# Mutations in a minibinder against a bacterial DUF2277 protein

The binder covered the end of a helix and the loop that follows it on a bacterial DUF2277 domain-containing protein. The helix presented histidines and aspartates, while the loop offered small nonpolar side chains and exposed backbone. The 90-residue minibinder faced this surface mainly with helix 2, supported by helix 3.

Target sequence: MCRNIHTLHNFEPAATSDEVHAAALQYVRKIAGTTKPSKANQEAFDHAVHEIAHLTQHLLDDLVATVPPKNREEEAEKARARAIKSGRYAAA

Starting binder sequence: SDADLREYLETVERLRAALAVIRNPGASPEDVDAVMRAVSRRAKRFLNRVNAKYPDDPELQRYGRRVERLTREARRAYWARMREEARRAQ

Structure prediction before any mutation:
């Protein structure tokens, strides 16, 4: 349950439906305290992920940018550089 | 420019058509969802372009405000429809 949920708004290229679903899944996993629900809880878990992803997609469609979109590759490079500088990066 | 006016007019036309679908009780939930998402993306593209390239053009800013109002109307109709559908499921 350690992955951060990253900003999806105002990137180039735009967030995909898979990225939105992955973020919703991460959120539900954190709240439920498990990466894999029990069989009894599977339907409720899957429904929550689906509904949160669906609502999130509508939100992203509605949001209007006030600044130019960020480049996804450049932001990934900045994040790697910060991790190396901070010492949180594990040796490859 | 003529391209900006044409894009504005098409965006308004799409918003009005979407509102008609959202308010039609016979429209399927799938069609309502698809049309709301499509017009939101179109309105967003128009508003982003106007705000980035023409921040000081009063006519294009007036077009933007109308697109914002129509988008809000469509979104509110969509939310009202989702509430009504949830009530009927109870």

All structures and changes in binding came from a computational model that assessed predicted interfaces, and none was measured. Each mutant was made from, and compared with, the template, meaning the best design up to that point. Mutations always refer to the binder.

## The face of helix 2

Mutant 1 combined R37Y and L47V. Arg37 had lain against the target's Gln57 and His58 and formed a salt bridge with Asp61, while Leu47 had rested on target Val64. The pair was predicted to be strongly deleterious. No reliable binding mode emerged, and either the lost charge or the shorter nonpolar side chain could have been responsible.

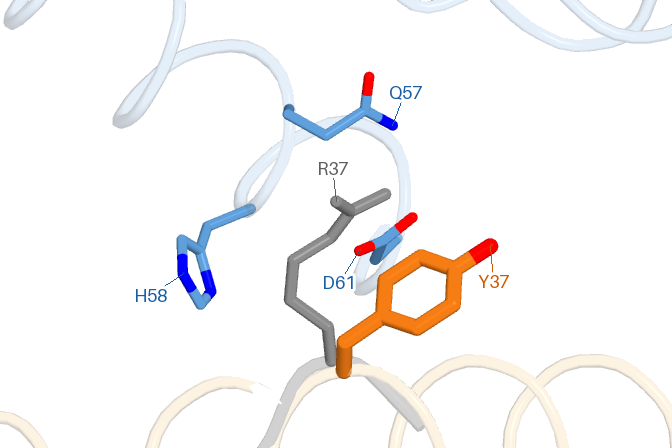
R37Y, overlaid on the template's pose near target Gln57, His58 and Asp61, with the old side chain gray, the new one orange and target residues blue. Here and below, any dashes link polar atoms that lie close in one sampled model; the text goes by what most predictions agree on, which may be fewer bonds.

Mutant 2 carried M36K alone, replacing a methionine that packed against target His58. The result was a predicted gain, and this mutant became the template. Lys36 kept the packing and added a hydrogen bond to His58 and a salt bridge with target Asp62. The binder's Arg75 gave up those same polar interactions, while its Trp79 came against His58. Lysine probably suited the site by adding a positive tip to a slender, methionine-like chain.

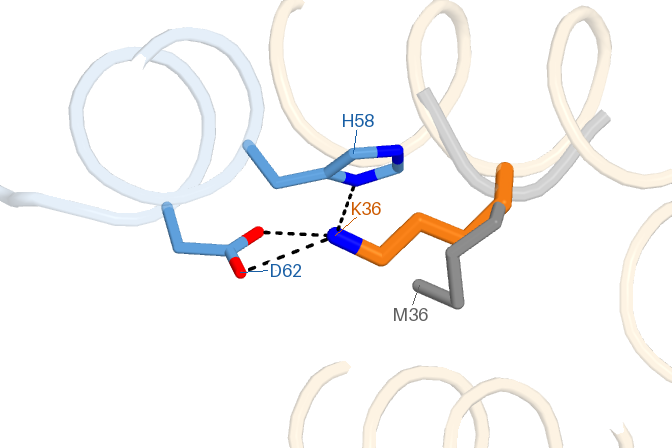
M36K beside target His58 and Asp62.

In mutant 3, D33S altered a hydrogen-bond partner of target His54 and His58, and L47F altered the contact with Val64. A large predicted loss followed, with no dependable pose. Serine may have been too short to reach the histidines, or phenylalanine too bulky for the loop.

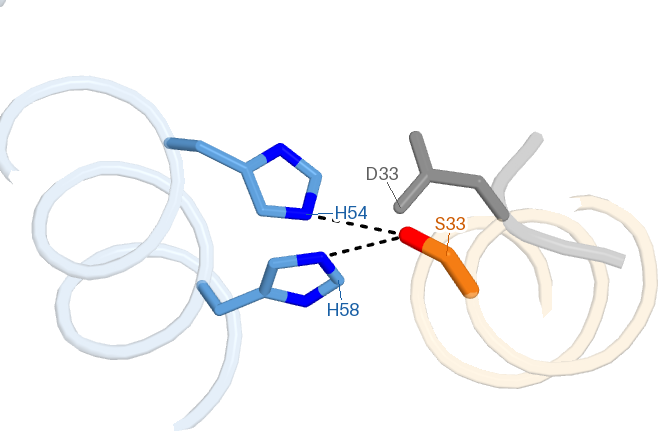
D33S beside target His54 and His58.

Mutant 4 brought together K36R, R41M and L47E. Lys36 had engaged target His58 and Asp62, Arg41 had formed a salt bridge with Asp61, and Leu47 had covered Val64. The set was predicted to destabilize the complex severely, leaving its geometry uncertain. It removed a charge pair and put an acid at a nonpolar contact, so arginine at 36 could not be judged separately.

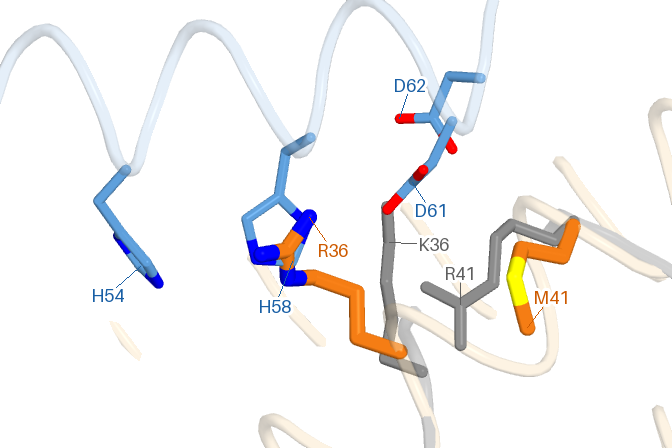
K36R and R41M, overlaid on the template's pose near target His54, His58, Asp61 and Asp62.

## Contacts with the target loop and aspartates

Mutant 5 contained L47T, N48G and R75V. Leu47 had touched target Val64, Asn48 had packed on Ala65 and hydrogen-bonded to its backbone, and Arg75 had leaned on Asp62. These mutations were predicted to be highly deleterious, and the binder could not be placed with confidence. All three shortened side chains, and glycine may also have weakened helix 2.

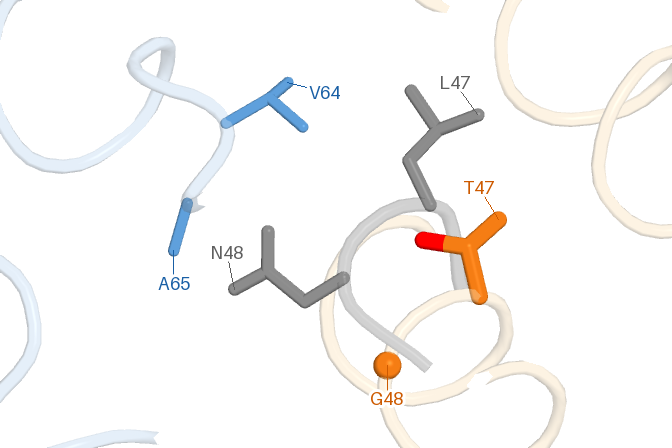
N48G and L47T beside target Val64 and Ala65.

Mutant 6 combined R41I, N48D and R75V, at residues that had met target Asp61, Ala65 and Asp62, respectively. The predicted loss was large, and no convincing complex formed in the model. Removing two positive charges and adding a negative one plausibly made the binder a poorer match for this acidic surface.

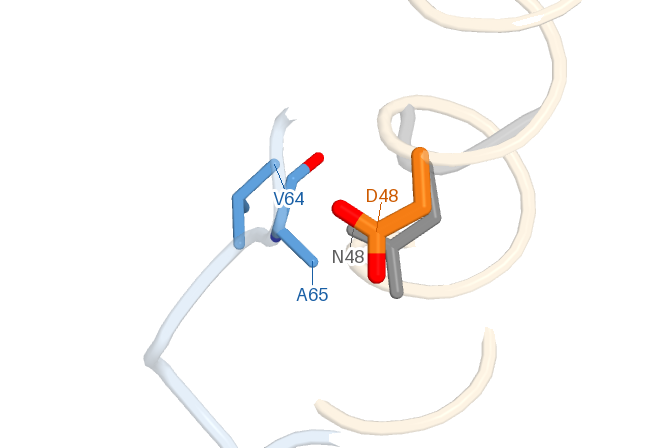
N48D, overlaid on the template's pose near target Val64 and Ala65.

## The histidine patch and the far end of helix 2

Mutant 7 carried only K36Y, replacing the lysine that linked target His58 and Asp62. This single change was predicted to destabilize the complex greatly, and no trustworthy pose remained. Because uncharged methionine had been tolerated here, the ring's bulk and rigidity probably mattered along with the lost salt bridge.

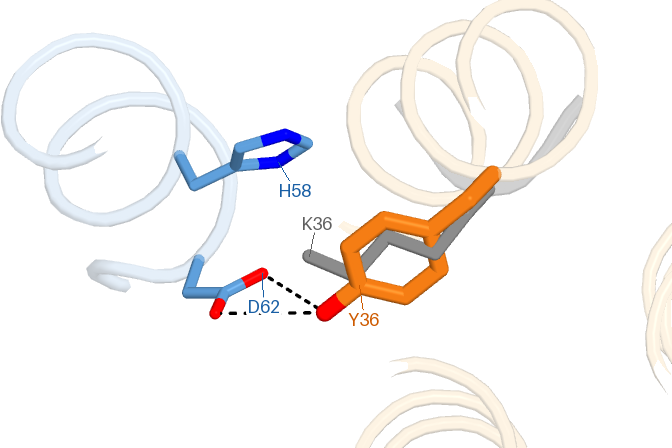
K36Y beside target His58 and Asp62.

Mutant 8 paired D33T with N51S. Asp33 had hydrogen-bonded to target His54 and His58, whereas Asn51 had only grazed Val64 and Ala65. The pair was predicted to be strongly deleterious, with the binding mode unresolved. As with serine, a short neutral residue at 33 may have served the histidines poorly, although N51S could have contributed.

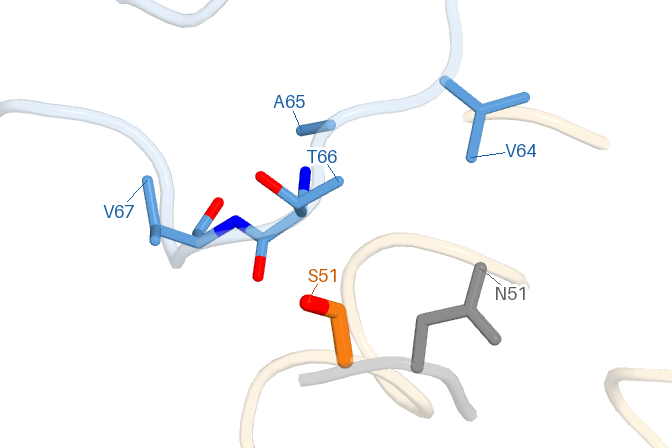
N51S near target Val64, Ala65, Thr66 and Val67.

In mutant 9, K36F replaced the partner of target His58 and Asp62, and A52W replaced an alanine with no persistent target contact. The model returned a large predicted loss and no reliable placement. This agreed with the result for tyrosine at 36, but the tryptophan's effect remained unknown.

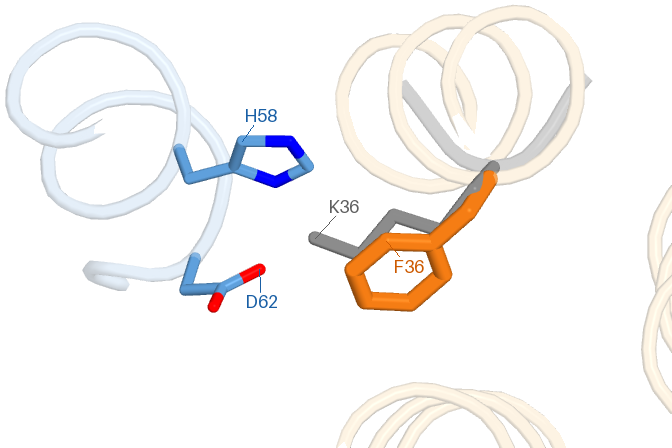
K36F beside target His58 and Asp62.

## The junction of the target helix and loop

Mutant 10 carried K44L and N51D. Lys44 had hydrogen-bonded to the backbone of target Leu60 and Leu63 and packed against Leu63, while Asn51 had lightly brushed the loop. The combination was predicted to be severely deleterious and gave no credible pose. Leucine's side chain cannot donate hydrogen bonds, a possible cause alongside the added acid.

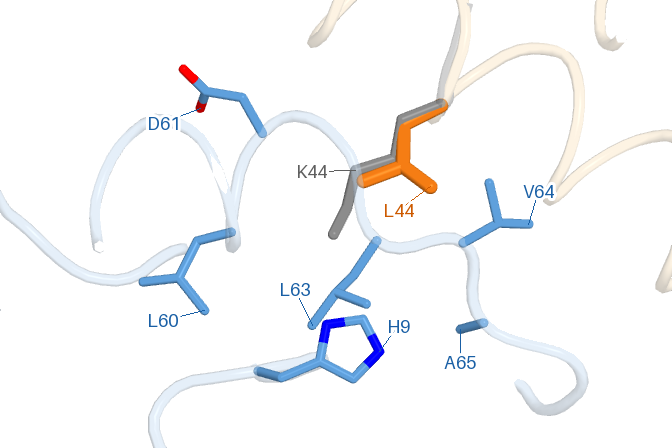
K44L, overlaid on the template's pose near target Leu60, Leu63 and Val64.

Mutant 11 joined D33S, K44W and A52E. Asp33 had held target His54 and His58, Lys44 had held the backbone at the helix end, and Ala52 had lacked a regular partner. The complex was predicted to be greatly destabilized, and its arrangement was undetermined. Polar contacts at two separate sites had been altered, so the cause could not be narrowed to one.

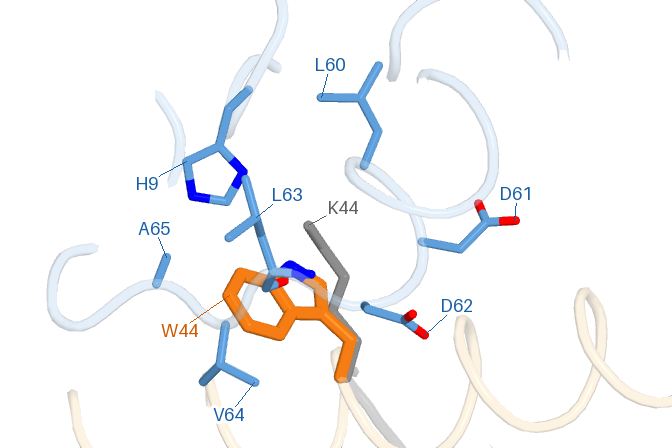
K44W, overlaid on the template's pose near target Leu60, Leu63 and Val64.

Mutant 12 comprised R37E and K44Q, changing the salt-bridge partner of target Asp61 and the donor to the Leu60 and Leu63 backbone. Together they produced a large predicted loss, without a dependable pose. Glutamate may have repelled Asp61, and glutamine, though a donor, lacks lysine's reach and charge.

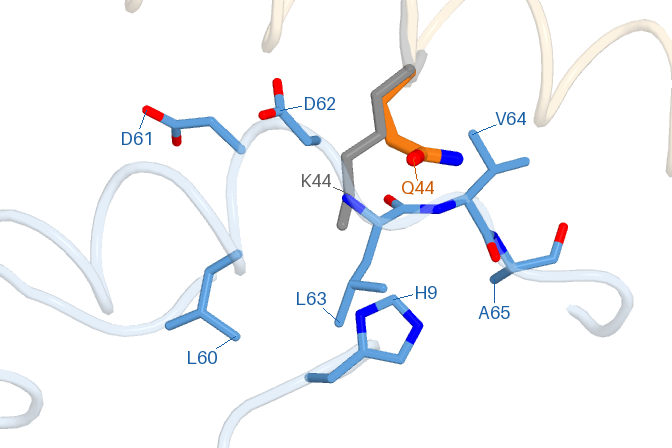
K44Q, overlaid on the template's pose near target Leu60, Asp61 and Leu63.

Mutant 13 carried K44I alone, removing the amine that bonded to the backbone of target Leu60 and Leu63. It was predicted to be strongly deleterious, and the binder had no well-defined position. Lysine probably capped the carbonyls exposed at the end of the target helix, a role for which all the uncharged replacements tried were less well suited.

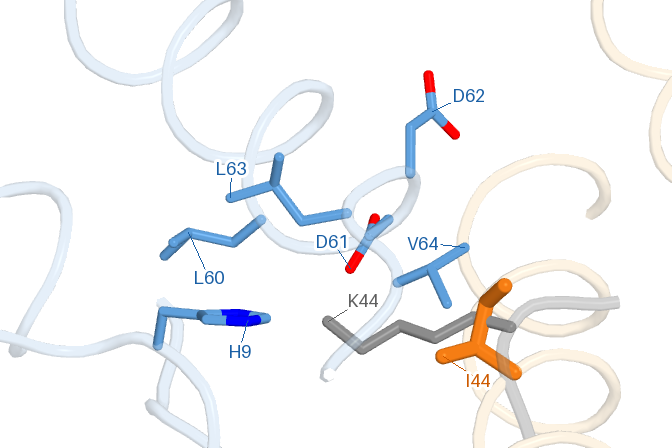
K44I near target Leu60, Leu63 and Val64.

## The flanks of the interface

Mutant 14 combined R41F, L47I and R75A, whose original residues had contacted target Asp61, Val64 and Asp62, respectively. The outcome was a large predicted loss with an uncertain pose. Removing arginines near the aspartates was a plausible cause, though even the conservative isoleucine could not be excluded.

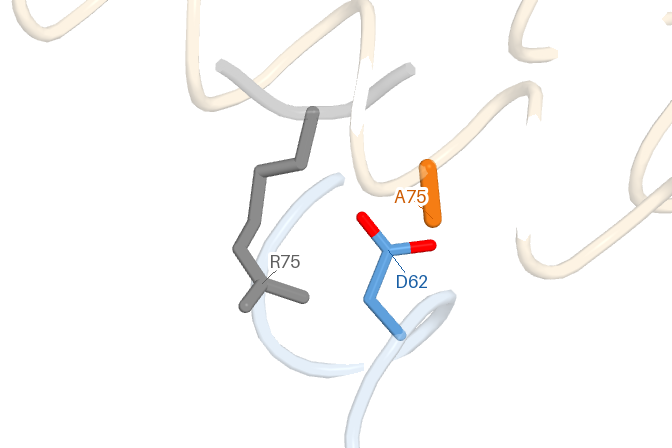
R75A near target Asp62.

Mutant 15 paired N48T with A52V. Asn48 had packed on target Ala65 and bonded to its backbone, and Ala52 had made no lasting contact. The pair was predicted to be strongly beneficial and became the template. Thr48 preserved both interactions with Ala65, Val52 reached target Val67 and Pro68, and the binder's Asn51 gained a hydrogen bond to the Ala65 backbone. Wider nonpolar coverage of the loop probably helped, but neither mutation was tested alone.

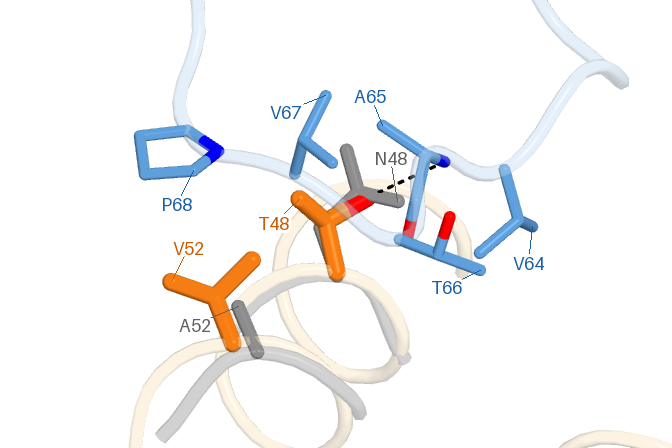
N48T and A52V along the target loop from Val64 to Pro68.

Mutant 16 carried D4Q, A27V and D33E. Asp4 in helix 1 and Ala27 in a binder loop had no steady partners on the target, whereas Asp33 had bonded to His54 and His58 and packed on His54. The set was predicted to stabilize the complex and was carried forward. Gln4 and Val27 stayed out of the interface, and Glu33 kept the hydrogen bonds without the packing. The binder's Tyr78 gained packing and a hydrogen bond with His54, Val52 added contact with target Thr66, and Lys36 stopped packing on His58. The longer acid may have allowed a better fit, although its effect was not isolated.

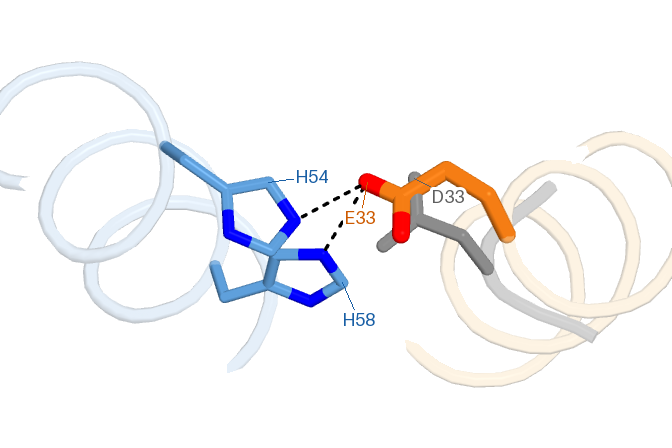
D33E beside target His54 and His58.

## Outside the contact surface

Mutant 17 combined R23Q in helix 1 and R72A in helix 3, where neither arginine had consistently touched the target. It was predicted to be neutral, and the template was retained. The new residues also made no steady contact, suggesting that positive charge mattered little at these sites.

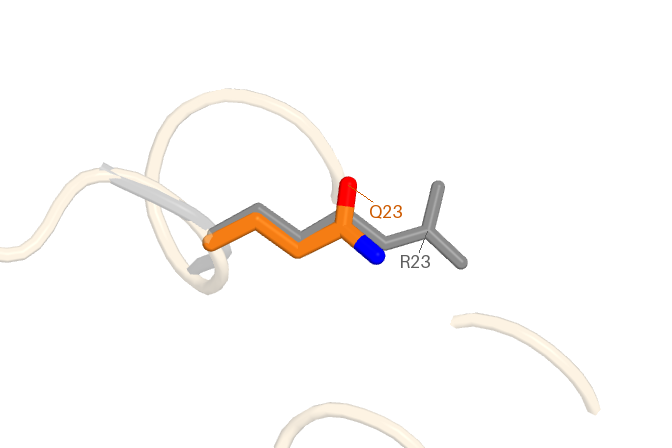
R23Q, with no target residue close enough to be drawn.

## The complete interface

The best design was mutant 16, which carried D4Q, A27V, D33E, M36K, N48T and A52V. Its interface was modelled with confidence and represented a large predicted gain over the starting design.

Final binder sequence: SDAQLREYLETVERLRAALAVIRNPGVSPEDVEAVKRAVSRRAKRFLTRVNVKYPDDPELQRYGRRVERLTREARRAYWARMREEARRAQ

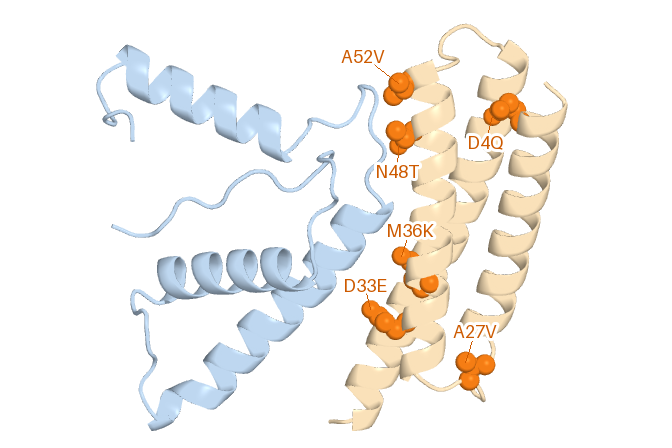
The final complex, with the target pale blue, the binder pale orange and side chains that differ from the start shown as orange spheres.

The predictions favored a binder that matched each part of this surface in turn. At target His54 and His58, they favored an acid at binder position 33, glutamate in the best design, with the binder's Tyr78 and Trp79 packed alongside. The target's Asp61 and Asp62 were met by binder Lys36, Arg37, Ser40 and Arg41, and the backbone at the helix end by Lys44. Along the target loop, the favored arrangement placed binder Leu47 on Val64, hydrogen-bonding Thr48 and Asn51 at the Ala65 backbone, and a small nonpolar Val52 against Thr66, Val67 and Pro68.

The clearest changes to avoid were tyrosine at 36 and isoleucine at 44, each sufficient for a large predicted loss. The predictions also disfavored short neutral residues at 33 and replacement of Arg37, Arg41, Leu47 or Arg75, although that evidence came only from combined mutations.